# Antibody Fv design against an Actinomycetes single-stranded DNA-binding protein

Target, single-stranded DNA-binding protein: MSGETTTTVVGNLTDDPELHHTPVGPVVSFTVATAARVLDRASGEWKDGDPLFLRCSLWHTPAEHAAASLHRGARVIVTGRLRQRSFETPGGEKRTVIELAADEVGASLRFAPTRVRLPLRDASDGVTPASA

Starting Fv, numbered sequentially along each chain: VH: EVQLQESGPSLVKPSQTLSLTCSVTGDSVTSKTWSWIRKFPGNKLEYMGYINYEGDTYYHPSLKSRISITRDTSKNQYYLQLNSVTTEDTATYYCASLTGKVWGAGTTVTVSS VL: DIVLTQSPATLSVTPGDSVSLSCRASQSISFFLHWYQQKSHESPRLLIKYAENLESGIPSRFSGSGSGTDFTLSINSVETEDFGMYFCQQVSSSTYTFGGGTKLEIK

None of these binders was made or assayed, so all structures and binding effects are computed predictions.

## CDR-L3 at target His21

The first candidate carried light-chain S93T, at a serine that only grazed target His21. The swap was predicted to be neutral, and the starting design remained the current lead. Threonine brushed His21 just as lightly, so its extra methyl group apparently found little to do.

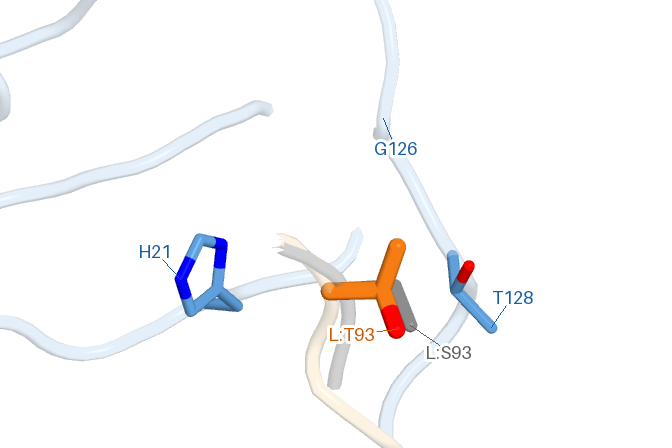
Light-chain S93T with target His21, Gly126 and Thr128; in the close-ups the old side chain is gray, the new one orange and target residues blue. In every panel, a dashed line is a polar contact in that particular model; some don't hold up in repeat predictions, and the text doesn't count them.

Light-chain V91R+S93T paired that swap with one at Val91, which also lay at the fringe of His21. This candidate was predicted to strengthen binding and became the current lead. Arg91 made a backbone hydrogen bond to His21, and light-chain Phe32 gained packing on target Leu19, while light-chain Phe31 and Glu52 stopped packing on target Arg117. Since S93T alone had been neutral, V91R probably supplied the gain, perhaps by seating the loop better, as no salt bridge to Arg91 appeared.

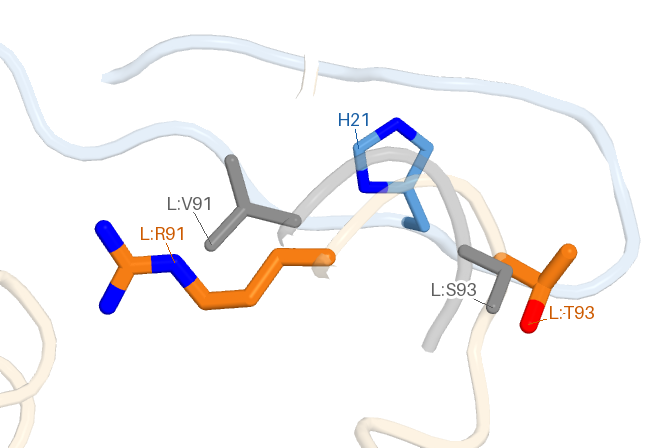
Light-chain V91R+S93T with target His21.

## CDR-H3 along target Asp16 to His20

Heavy-chain L98T replaced a leucine that rested on Glu18 and His20 in a target strand. It was expected to hurt and was dropped. Thr98 kept no steady contact, and heavy-chain Thr33 lost its hold on His20. New packing on Glu18 and Arg117 elsewhere did not compensate. The short, polar side chain was probably unable to cover the strand.

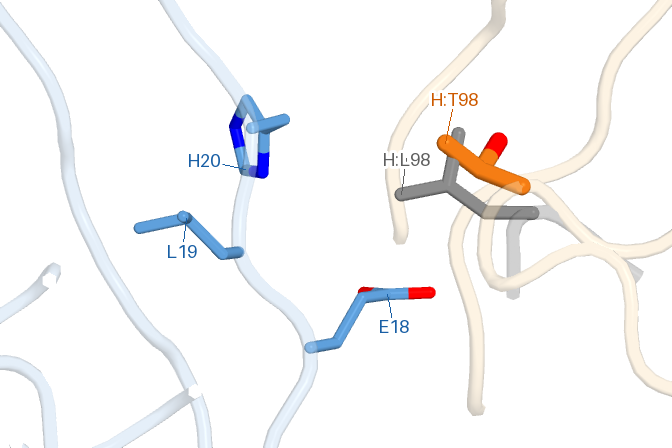
Heavy-chain L98T with target Glu18, Leu19 and His20.

Heavy-chain L98F put an aromatic ring in place of the same leucine. By the model this candidate was more likely to bind, and it took over as the current lead. Phe98 spanned target Glu18, Leu19 and His20. Its broad face seemed to suit the strand well enough to outweigh two losses: the hydrogen bond from heavy-chain Thr33 to His20, and the packing of heavy-chain Tyr53 on target Ser29.

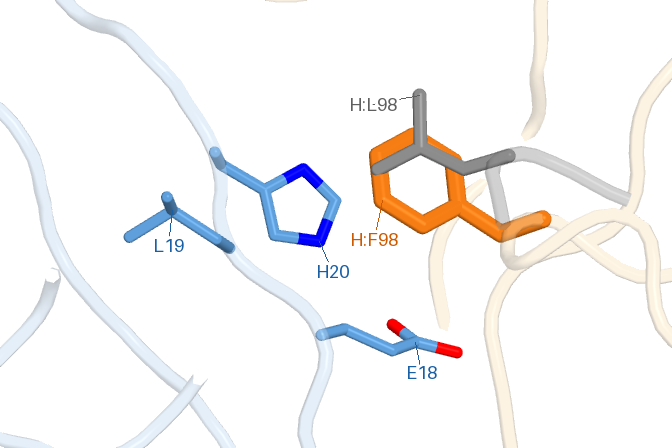
Heavy-chain L98F with target Glu18, Leu19 and His20.

Next door, heavy-chain T99S trimmed a threonine that skimmed target Asp16, Pro17 and Glu18. The prediction was weaker binding, so Thr99 stayed. Serine held no steady contact, the Fv shifted on the target, and heavy-chain Lys101 lost its salt bridge to Asp16. Threonine's branched shape may have helped position the loop.

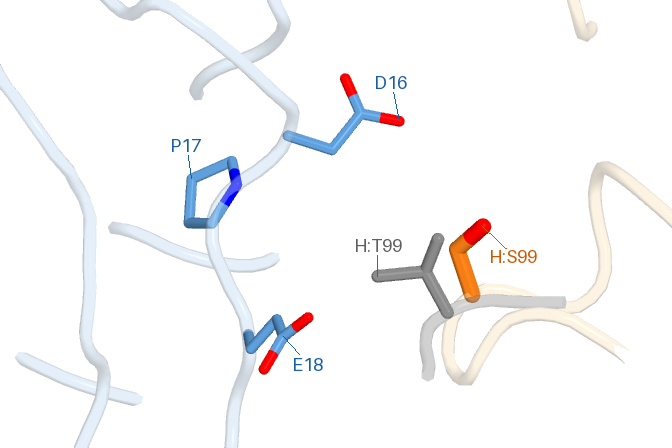
Heavy-chain T99S with target Asp16, Pro17 and Glu18.

Heavy-chain T99R placed a long, positive side chain at that same lightly touching position. It was predicted to be deleterious and was not kept. Arg99 packed against Asp16 and formed a salt bridge with it, but the Fv again moved. Light-chain Lys49 lost its own bridge to Asp16, and heavy-chain Ser31 lost a backbone hydrogen bond to target Arg55. With both a smaller and a larger residue disturbing the pose, fit probably mattered more here than charge.

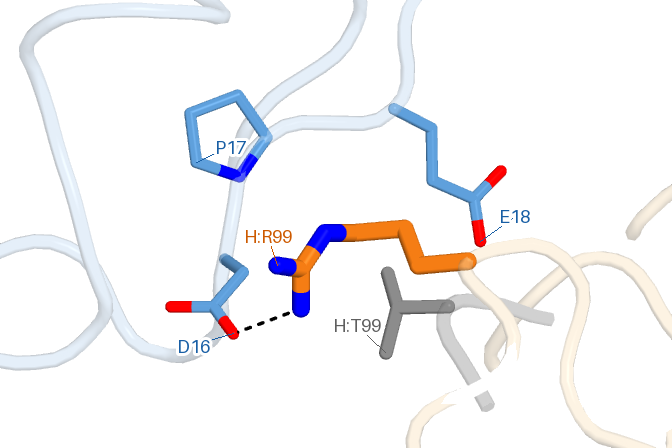
Heavy-chain T99R with target Asp16, Pro17 and Glu18.

## CDR-L1 at the target helix

Light-chain F31P removed a CDR-L1 ring that lay against target Ala68. Predicted binding was essentially unchanged, and the current lead stood. Proline made no lasting contact, while light-chain Tyr50 picked up target Leu19. Either the ring contributed little or the new packing offset its loss.

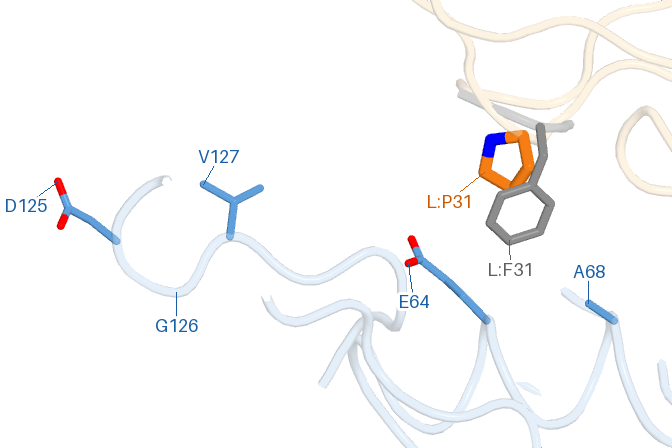
Light-chain F31P with target Glu64, Ala68, Asp125, Gly126 and Val127.

## The heavy-chain loops at the target strand and adjoining loop

Heavy-chain F98P exchanged the ring covering target Glu18, Leu19 and His20 for proline. The candidate was far less likely to bind, by the model, and was discarded. Pro98 reached only Glu18, and the pose shifted. Heavy-chain Tyr50 lost a hydrogen bond to His20 and Lys101 its bridge to Asp16, although heavy-chain Thr33 regained its His20 bond and light-chain Ser94 met target Thr22. Lost coverage was the likely cause, possibly compounded by proline's constrained backbone.

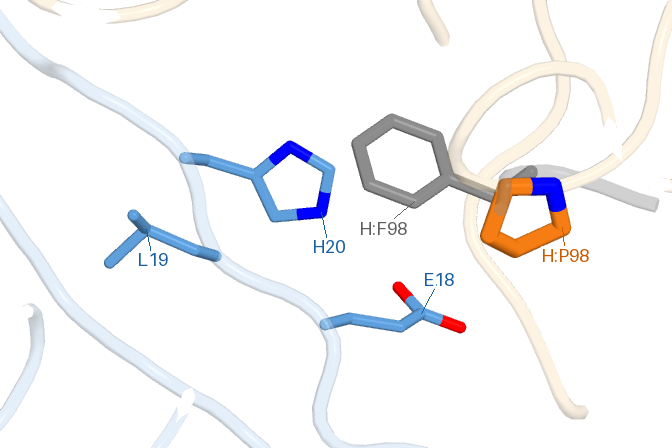
Heavy-chain F98P with target Glu18, Leu19 and His20.

Heavy-chain K101E reversed the charge of a CDR-H3 lysine that paired with target Asp16 but also sat near target Arg72. The swap came out neutral in the prediction and was not adopted. Glu101 packed on Asp16 despite their like charges, and heavy-chain Thr99 gained packing on Glu18. With both charges nearby, either residue may have traded an attraction against a repulsion. This salt bridge therefore looked dispensable.

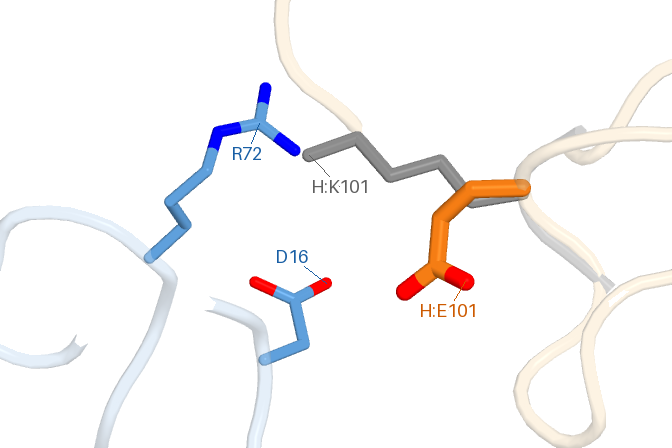
Heavy-chain K101E with target Asp16 and Arg72.

In CDR-H1, heavy-chain T33Q lengthened a threonine that packed on His20 and hydrogen-bonded to Glu18, including through the backbone. It was expected to hurt badly and was rejected. The complex could not be modelled with confidence, leaving no new contacts to interpret. Plausibly, glutamine did not fit where threonine had nestled against the strand.

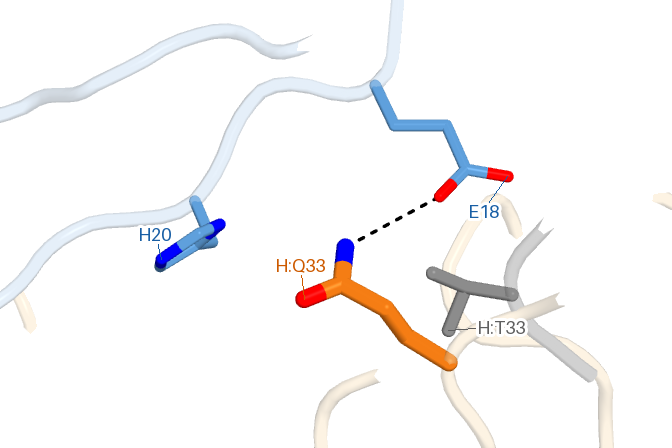
Heavy-chain T33Q with target Glu18 and His20.

Heavy-chain T30I+F98A changed both Thr30, which brushed target Arg55 and Arg95, and the ring lying across Glu18 to His20. The pair was predicted to weaken binding greatly, leaving the current lead in place. Ile30 had no steady partner, and Ala98 scarcely reached His20. The heavy-chain Tyr50–His20 and Lys101–Asp16 links disappeared, despite some gains at target His20 to Thr22. Losing the ring fitted the earlier pattern at position 98, but neither swap was tried alone.

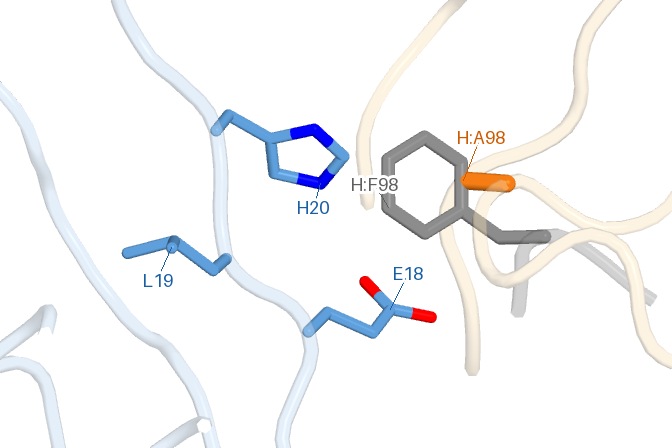
Heavy-chain F98A with target Glu18, Leu19 and His20.

Heavy-chain T33P + light-chain F31W altered the threonine bonded to Glu18 together with the phenylalanine on Ala68. A strongly deleterious effect was predicted, and neither swap was carried forward. No reliable binding arrangement emerged. Proline lacks both a hydroxyl and a backbone NH, which made T33P a reasonable suspect, though the bulkier tryptophan could also have interfered.

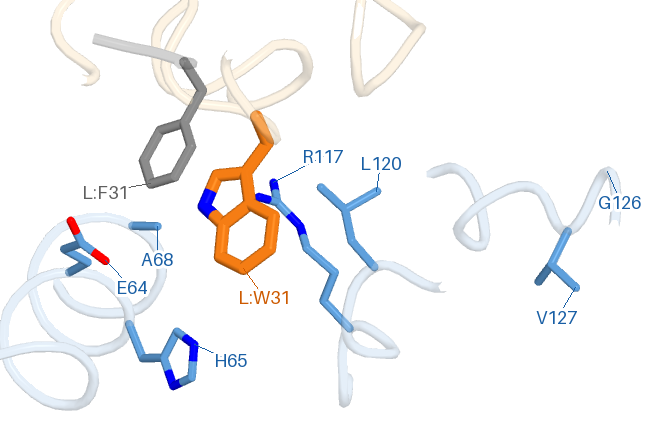
Light-chain F31W with target Glu64, His65, Ala68, Arg117, Leu120, Gly126 and Val127.

## The light-chain loops around target Glu64 to Ala68

Light-chain F32L replaced a CDR-L1 ring that contacted target Leu19 and Glu64. Predicted to be beneficial, it became part of the current lead. Leu32 kept only Glu64, but neighbouring Phe31 now reached target Glu64 and His65 as well as Ala68. Heavy-chain Ser31 lost its backbone bond to Arg55. The smaller, still nonpolar residue may have let the loop settle more fully against the helix.

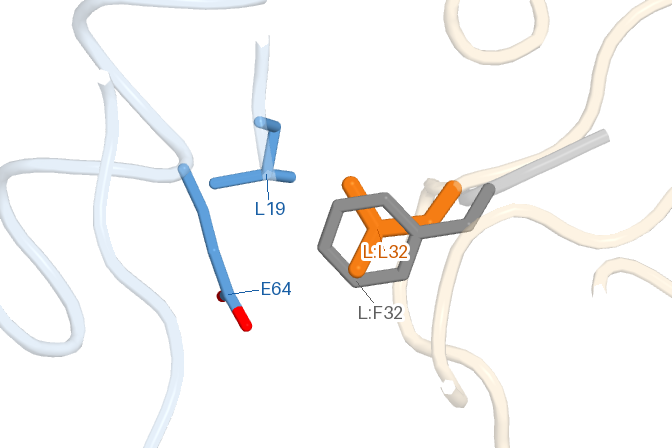
Light-chain F32L with target Leu19 and Glu64.

Light-chain L32N+S92H changed that leucine on Glu64 and a CDR-L3 serine with a backbone hydrogen bond to His21. The combination was expected to hurt and was set aside. His92 preserved the bond, whereas Asn32 left Glu64 and only grazed Leu19. Lost nonpolar packing was a plausible explanation, though a cost from histidine could not be excluded.

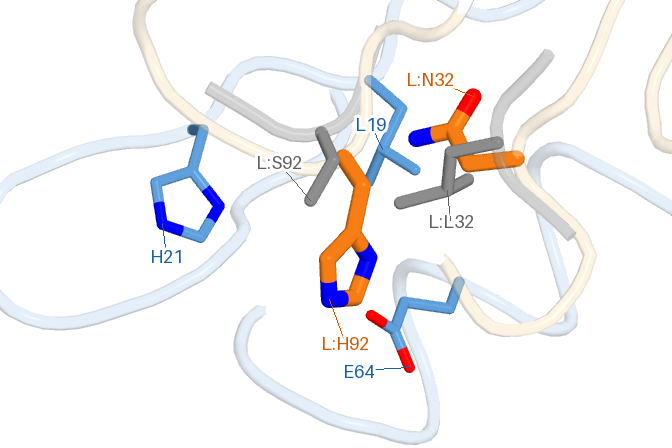
Light-chain L32N+S92H with target Leu19, His21 and Glu64.

Heavy-chain D56N + light-chain N53V involved a CDR-H2 aspartate with no steady target contact and a CDR-L2 asparagine hydrogen-bonded to the backbone of Ala68. The model predicted little change in binding, so the current lead was retained. Asn56 likewise found no partner, and Val53 merely brushed Ala68. The hydrogen bond seemed to add little, unless the two swaps offset each other.

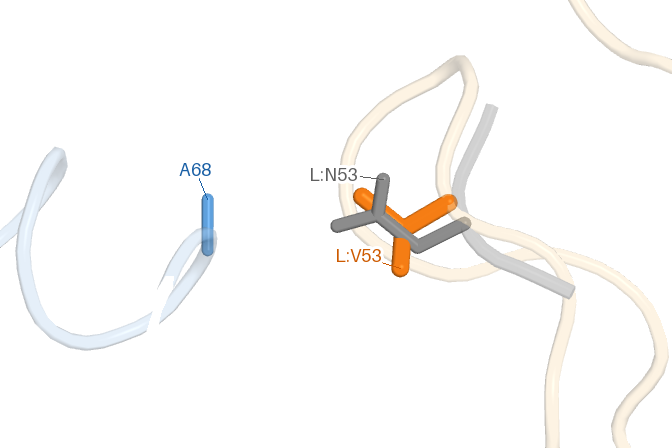
Light-chain N53V with target Ala68.

Heavy-chain F98L + light-chain Y50E restored leucine against Glu18 to His20 and replaced a CDR-L2 tyrosine lying on target Ala67 and Ala68. Binding was predicted to weaken sharply, and the candidate was dropped. The model could not place the Fv with confidence. Because earlier leads had tolerated Leu98, suspicion fell partly on putting a charge against two nonpolar alanines, but Y50E was never isolated.

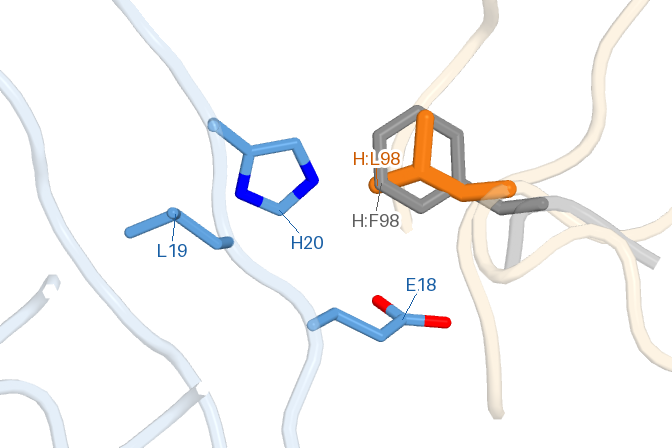
Heavy-chain F98L with target Glu18, Leu19 and His20.

## The resulting interface

The best design carried heavy-chain L98F and light-chain F32L+V91R+S93T. By the model it was far more likely to bind than the starting Fv, and its interface was predicted with confidence.

Final Fv: VH: EVQLQESGPSLVKPSQTLSLTCSVTGDSVTSKTWSWIRKFPGNKLEYMGYINYEGDTYYHPSLKSRISITRDTSKNQYYLQLNSVTTEDTATYYCASFTGKVWGAGTTVTVSS VL: DIVLTQSPATLSVTPGDSVSLSCRASQSISFLLHWYQQKSHESPRLLIKYAENLESGIPSRFSGSGSGTDFTLSINSVETEDFGMYFCQQRSTSTYTFGGGTKLEIK

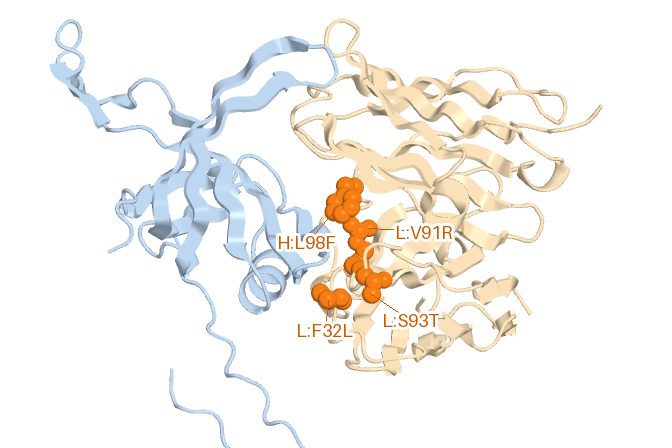
The whole final complex, with the target pale blue, the binder pale orange and side chains that differ from the start as orange spheres.

Above all, the predictions favored close coverage of the target strand from Glu18 to His21. This meant a large aromatic residue at heavy-chain 98, compact threonines at heavy-chain 33 and 99, and arginine at light-chain 91 with its backbone bond to His21. At the helix from Glu64 to Ala68, they favored a medium-sized nonpolar residue at light-chain 32 and, less certainly, the tyrosine at light-chain 50.

The swaps tried at light-chain 93 and 53, light-chain F31P and those at heavy-chain 56 and 101 made little predicted difference. The predictions argued against small residues or proline at heavy-chain 98, against replacing heavy-chain Thr33, and against adding a salt bridge to target Asp16 at the cost of the existing fit.